The target was an ASCH domain-containing protein from Alphaproteobacteria.

Target sequence: MPAPRDALEHFAFGDSPATADALLALVLQGKKTATCWAASQGLKGSAPNARYVVLDGAGAPRAVIESTELVQRRFDEVPADFAAEEGEGDLSRAHWAAVHEDCFTREGTFAPDMALWCERFRLVEIIGEGADQ

Starting nanobody, numbered sequentially along the chain: AVQLQASGGGFVQPGGSLRLSCAASGFTDNILFMGWFRQAPGKEREFVSAILLLLGSTYYADSVKGRFTISRDNSKNTVYLQMNSLRAEDTATYYCAAAIGLFPFSESDYDYWGQGTQVTVSS

Here is the predicted structure of the unmutated complex.
């Protein structure tokens, strides 16, 4: 039995309202099943088998996801299959690396050997009328 | 490959309205955004509007806010630009575009482009 949505941790992907919407759309389409963040930020409430509410760029809840794997890797050692599971662009590691280097540089955390928390997840519920019925 | 077909351009008096359509076909599964750009004679192509196809989030250039509305049909393969309160400075070739990337705002963010449709606003 799933926990009530308002008892779960809430977050938005990305670093802006537009990227939060775009990354959420990839999750809702089944194309994004992984995410990562700088390990220097800590676990951010993530844990294996925990569920989270994903917010859109306006802060509205749109999905529930469940963590299925959480491992730490160096940026330069993230494997191509994980990069593809992030669902972005042409799904190549090269595209993943360029996008994430830009993101981590904007955050001030980028180094080629930076540690990342790498998380796999599954979509367990679509919330509301923002996605196709 | 993705093919984009724009239509609905024409001649209209100032204050009038037009509705542009853009239909996407081909391998459309990876498209996140569709949008409109325009190019007036002697000017650079500029962003007009975009929509995130799945969620319906909309974006507008400041010069068109409140006058233009972008929308999508249920299939999310066709987008519309309703252009109201048209002005002479809206005269341009309007281009539909589609993006697989996360940012919908500049010409370089868009991966696929349609043929333009002419909009002429003349008193």
């Amino acid at each position: 039995m799933p926990a009530p949505r308002d008892a779960l941790e809430h977050f938005a992907f990305g670093d802006s309202p537009a990227t939060a919407d775009a990354l959420l759309a990839l999750v809702l389409q089944g194309k994004k099943t992984a995410t990562c963040w700088a390990a220097s930020q800590g676990l951010k409430g993530s844990a294996p088998n925990a569920r989270y509410v994903v917010l859109d760029g306006a802060g509205a809840p749109r999905a529930v996801i469940e963590s299925t794997e959480l491992v730490q890797r160096r940026f330069d050692e993230v494997p191509a299959d994980f990069a593809a599971e992030e669902g972005e662009g042409d799904l190549s590691r090269a595209h993943w690396a360029a996008v994430h280097e830009d993101c981590f540089t904007r955050e001030g955390t980028f180094a080629p050997d930076m540690a990342l928390w790498c998380e796999r997840f599954r979509l367990v519920e679509i919330i509301g009328e923002g996605a196709d019925q | 490959a993705v093919q984009l077909q724009a239509s609905g351009g024409g001649f209209v008096q100032p204050g009038g309205s037009l509705r542009l359509s853009c239909a996407a076909s081909g391998f459309t599964d990876n498209i996140l955004f569709m949008g409109w750009f325009r190019q007036a004679p002697g000017k650079e192509r500029e962003f007009v509007s975009a929509i995130l196809l799945l969620l319906g989030s909309t974006y507008y250039a400041d010069s068109v806010k409140g006058r233009f509305t972008i929308s999508r049909d249920n299939s999310k393969n066709t987008v519309y630009l309703q252009m109201n309160s048209l002005r002479a400075e809206d005269t341009a070739t309007y281009y539909c575009a589609a993006a697989i990337g996360l940012f919908p705002f500049s010409e370089s963010d868009y991966d696929y482009w349609g043929q333009g449709t002419q909009v002429t606003v003349s008193s």

The structures and binding effects described here may be plausible, but all were computed, not measured.

Basically, L54F in the binder's CDR2 pushed predicted binding sharply upward. Leucine and phenylalanine both lay against A25, L28 and Q29 on a target helix, so the broader aromatic ring probably covered the same patch more fully. This design became the current lead.

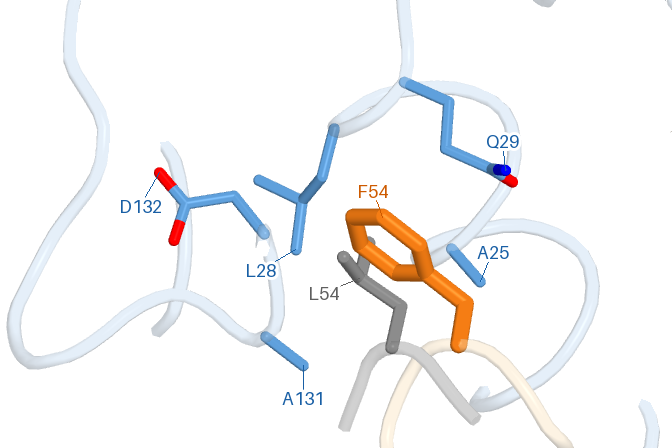
L54F beside target A25, L28 and Q29, with the old side chain in gray, the new one in orange and target residues in blue. In every panel, a dashed line is a polar contact in that particular model; the text follows the consensus of the predictions, so the two can differ.

With L102P in place in CDR3, modelled binding stayed about level. Leucine had touched target T19, A22, L23 and E88. Proline kept L23, reached V99 and made a backbone hydrogen bond to T19, while binder N30 and I100 gained hydrogen bonds to the backbone of target G89. Gains and losses may have cancelled, and the lead kept its leucine.

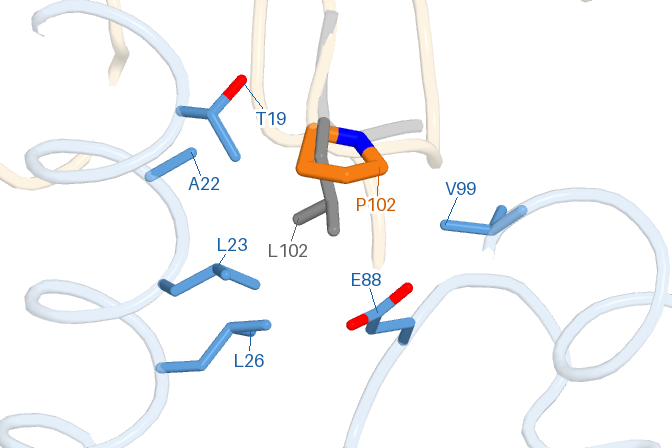
L102P among target T19, A22, L23, E88 and V99.

Relative to the current lead, L102Y was predicted to disfavor complex formation. Tyrosine traded the contact with target A22 for one with V99. Its large, polar-tipped ring perhaps suited this site less well than a compact aliphatic side chain, and the change was dropped.

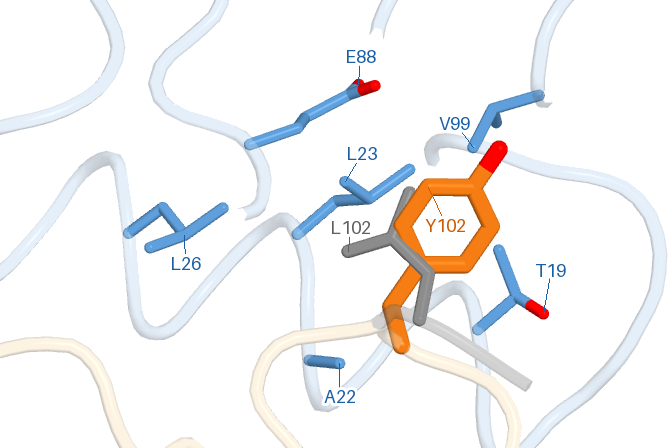
L102Y among target T19, A22, L23, E88 and V99.

F33Y, in CDR1, moved computed binding upward. The ring still rested on target A22, and the added hydroxyl offered a hydrogen bond to the backbone of target A18. That may have outweighed losses elsewhere, including the bond from binder Y59 to target D21. Y33 joined F54 in the lead.

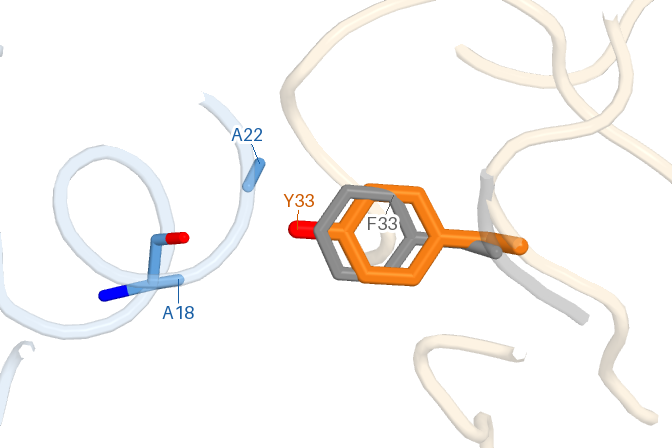
F33Y next to target A18 and A22.

With S57N in CDR2, predicted binding fell. Both side chains hydrogen-bonded to target D21, but the binder's nearby L55 lost its contact with that residue. Fitting the longer asparagine may have disturbed the local packing, and serine stayed.

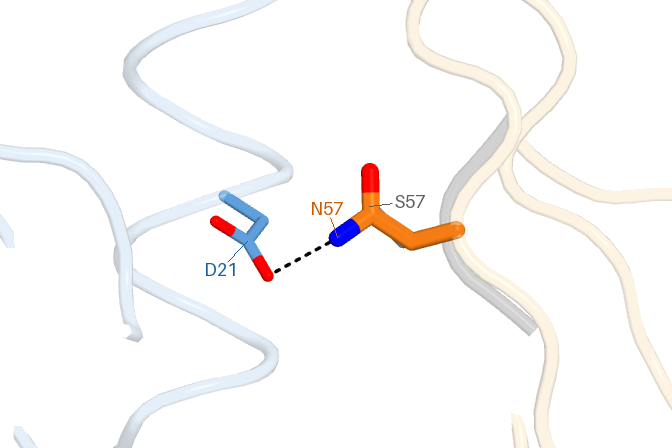
S57N facing target D21.

Compared with the current lead, D29S in CDR1 seemed to leave modelled complex formation unaffected. This position bonded to target K31 through its backbone, which serine did too, so the side chain's charge apparently mattered little. The change was not carried forward.

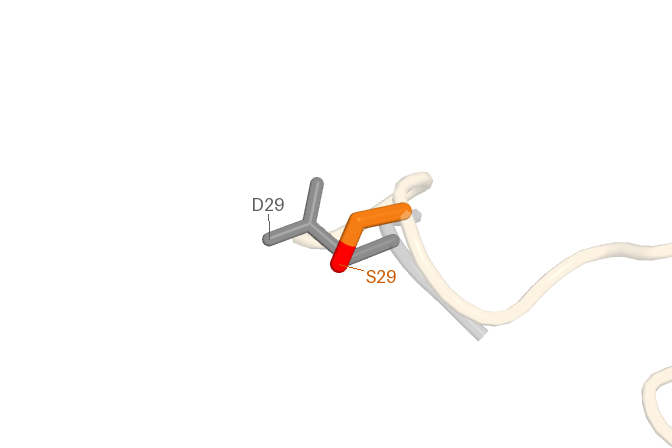
D29S, with no target residue near enough to be drawn.

L55V, in CDR2, drove expected binding steeply downward. Leucine had spanned target D21, L24 and A25, whereas the shorter valine reached only A25. Contacts regained by binder L52 and Y59 did not compensate, suggesting that leucine's reach along the helix mattered.

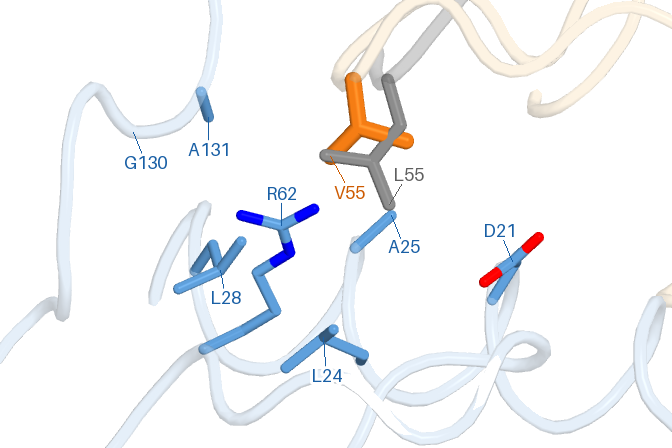
L55V near target D21, L24 and A25.

With L55K and the CDR3 change F103H together, predicted binding fell a long way. Lysine gave up leucine's packing and put a positive charge near target R62, a likely source of repulsion. Binder position 103 only grazed the target before and after. That made lysine the likelier cause, though the pair was not separated, and neither change was kept.

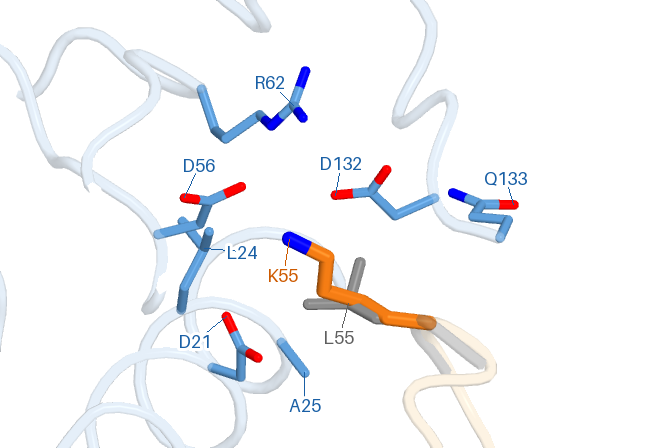
L55K with target D21, L24, A25 and R62.

Relative to the current lead, F54Y plus L102I appeared to favor complex formation in the models. Tyrosine held on to target A25, L28 and Q29 and extended to A131. Isoleucine touched target E88 as well as A22 and L23, and binder F103 settled against target V99. Either change could have supplied the benefit, and both entered the lead.

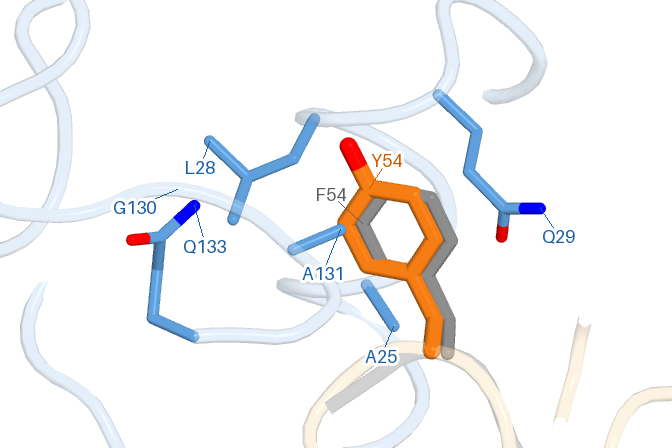
F54Y beside target A25, L28, Q29 and A131.

Pairing I100S with the reversal I102L, both in CDR3, pushed computed binding downward. I100 had lain against target G89 and D90, with a backbone-to-backbone hydrogen bond to G89, but serine scarcely met that loop. Leucine at 102 also lacked the contact with target A22. Losing the hold on the loop was a plausible cost, though not an isolated one, and both isoleucines stayed.

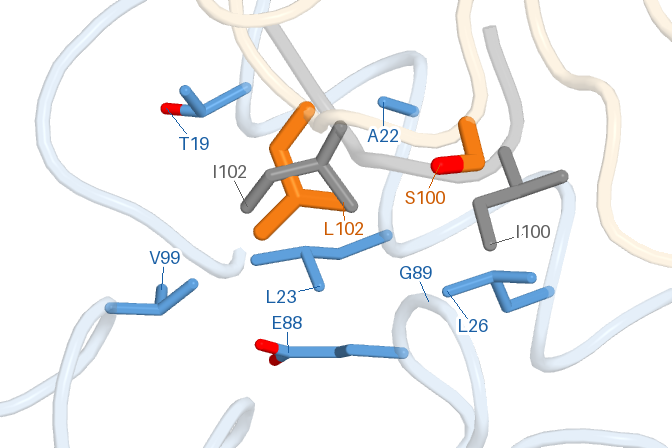
I100S and I102L with target A22, L23, E88 and G89.

With Y33L in place, modelled binding dropped. Tyrosine had leaned on target A22, while leucine found no lasting partner. Since phenylalanine had also reached A22, an aromatic ring seemed the better shape for bridging the gap, and the lead was unchanged.

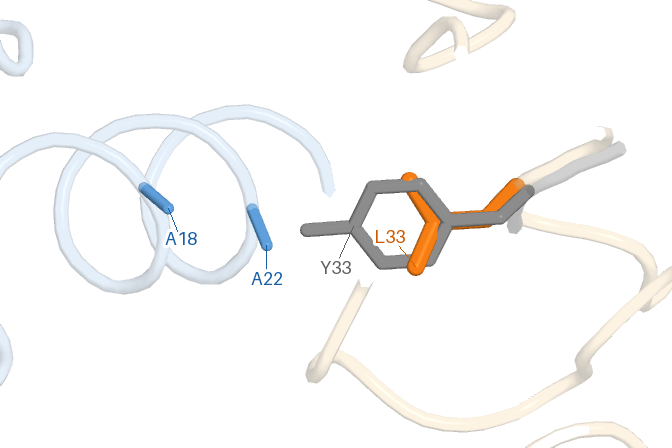
Y33L next to target A18 and A22.

Against the current lead, G101L in CDR3 was predicted to disfavor the complex strongly. Glycine had only brushed target G89, and leucine did no more with H95. Elsewhere, binder L32 lost target L26 and binder F103 lost target V99. Glycine's small size or backbone freedom may have let the surrounding residues seat properly, and it was retained.

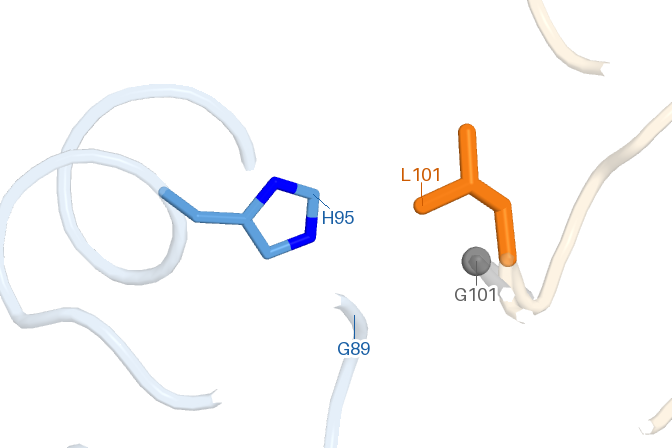
G101L near target G89 and H95.

Basically, Y54F combined with S57N sent predicted binding downward. Phenylalanine no longer reached target A131. Asparagine bonded to and pressed against target D21, while binder L55 again lost that residue. Because S57N had already been unfavorable alone, this rejected design could not establish the worth of the Y54 hydroxyl.

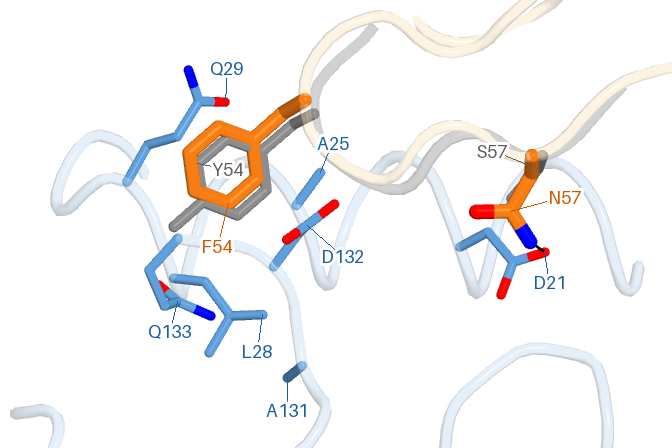
Y54F and S57N with target D21, A25, L28, Q29 and A131.

With Y54F and F103D in place, expected binding fell. The contact with target A131 disappeared again, and aspartate only skimmed target T19, where phenylalanine had covered T19 and V99. Binder S57 also lost its bond to target D21. A short, charged side chain may have been a poor match for this partly nonpolar patch, but the changes' effects could not be separated. Neither was adopted.

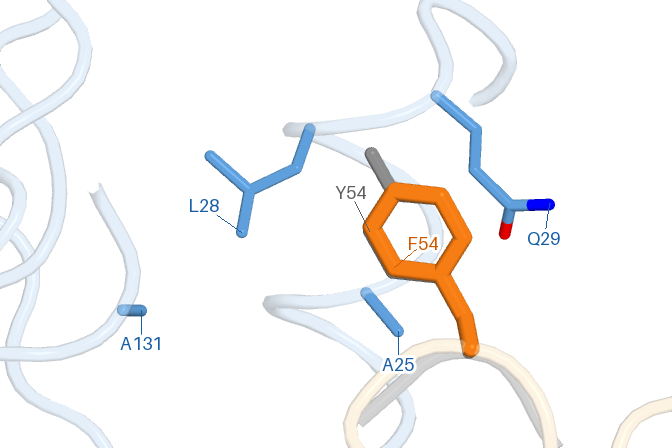
Y54F beside target A25, L28, Q29 and A131.

Relative to the current lead, Y33M seemed to disfavor modelled complex formation heavily. Like leucine, flexible methionine failed to hold target A22, again suggesting a preference for a ring, and tyrosine stayed. The contacts did not explain why methionine cost more than leucine.

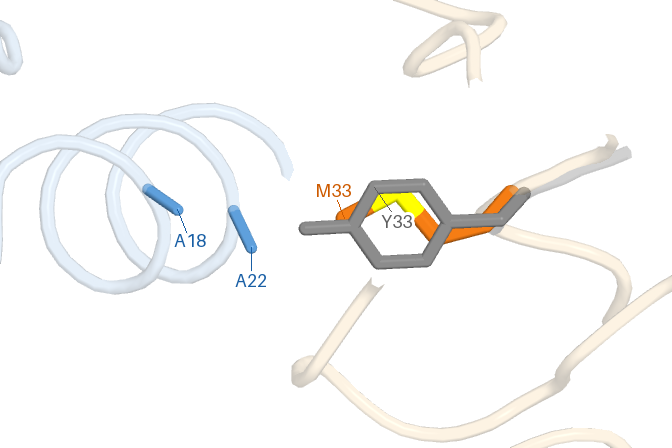
Y33M next to target A18 and A22.

The best design overall carried F33Y, L54Y and L102I. It was predicted to bind far better than the start, and its interface was modelled with confidence.

Final sequence: AVQLQASGGGFVQPGGSLRLSCAASGFTDNILYMGWFRQAPGKEREFVSAILLYLGSTYYADSVKGRFTISRDNSKNTVYLQMNSLRAEDTATYYCAAAIGIFPFSESDYDYWGQGTQVTVSS

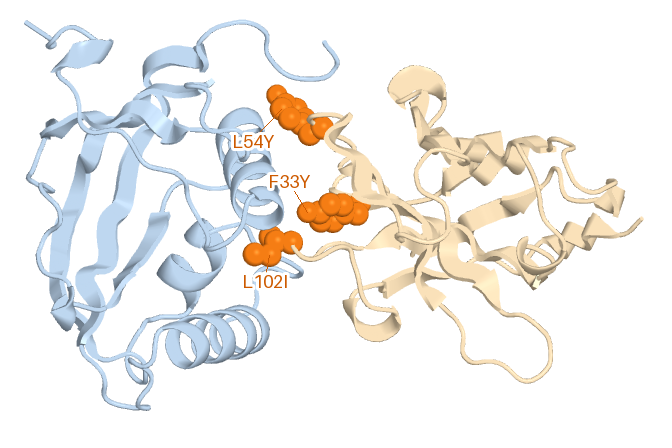
The whole final complex, with the target in pale blue, the binder in pale orange and side chains that differ from the start as orange spheres.

Overall, the predictions favored a binder that covered the target's helical face from A18 to Q29 with aromatic and aliphatic side chains. On the binder, that meant a ring at 54 over target A25, L28 and Q29, and another at 33, preferably tyrosine, over target A22. Leucine at 55 supplied reach along the helix, while a small serine at 57 hydrogen-bonded to target D21. In CDR3, the favored design had glycine at 101, isoleucine at 100 against target G89 and D90, a compact nonpolar residue at 102 against target L23, and phenylalanine at 103 against target T19 and V99. The evidence for 100 and 103 came only from paired changes.

The models argued against a shorter side chain at binder position 55, and probably against a positive charge there, close to target R62. They also disfavored leucine or methionine at 33, asparagine at 57, leucine's bulk at 101 and tyrosine at 102. Position 29, which met the target through its backbone, tolerated serine with little predicted effect.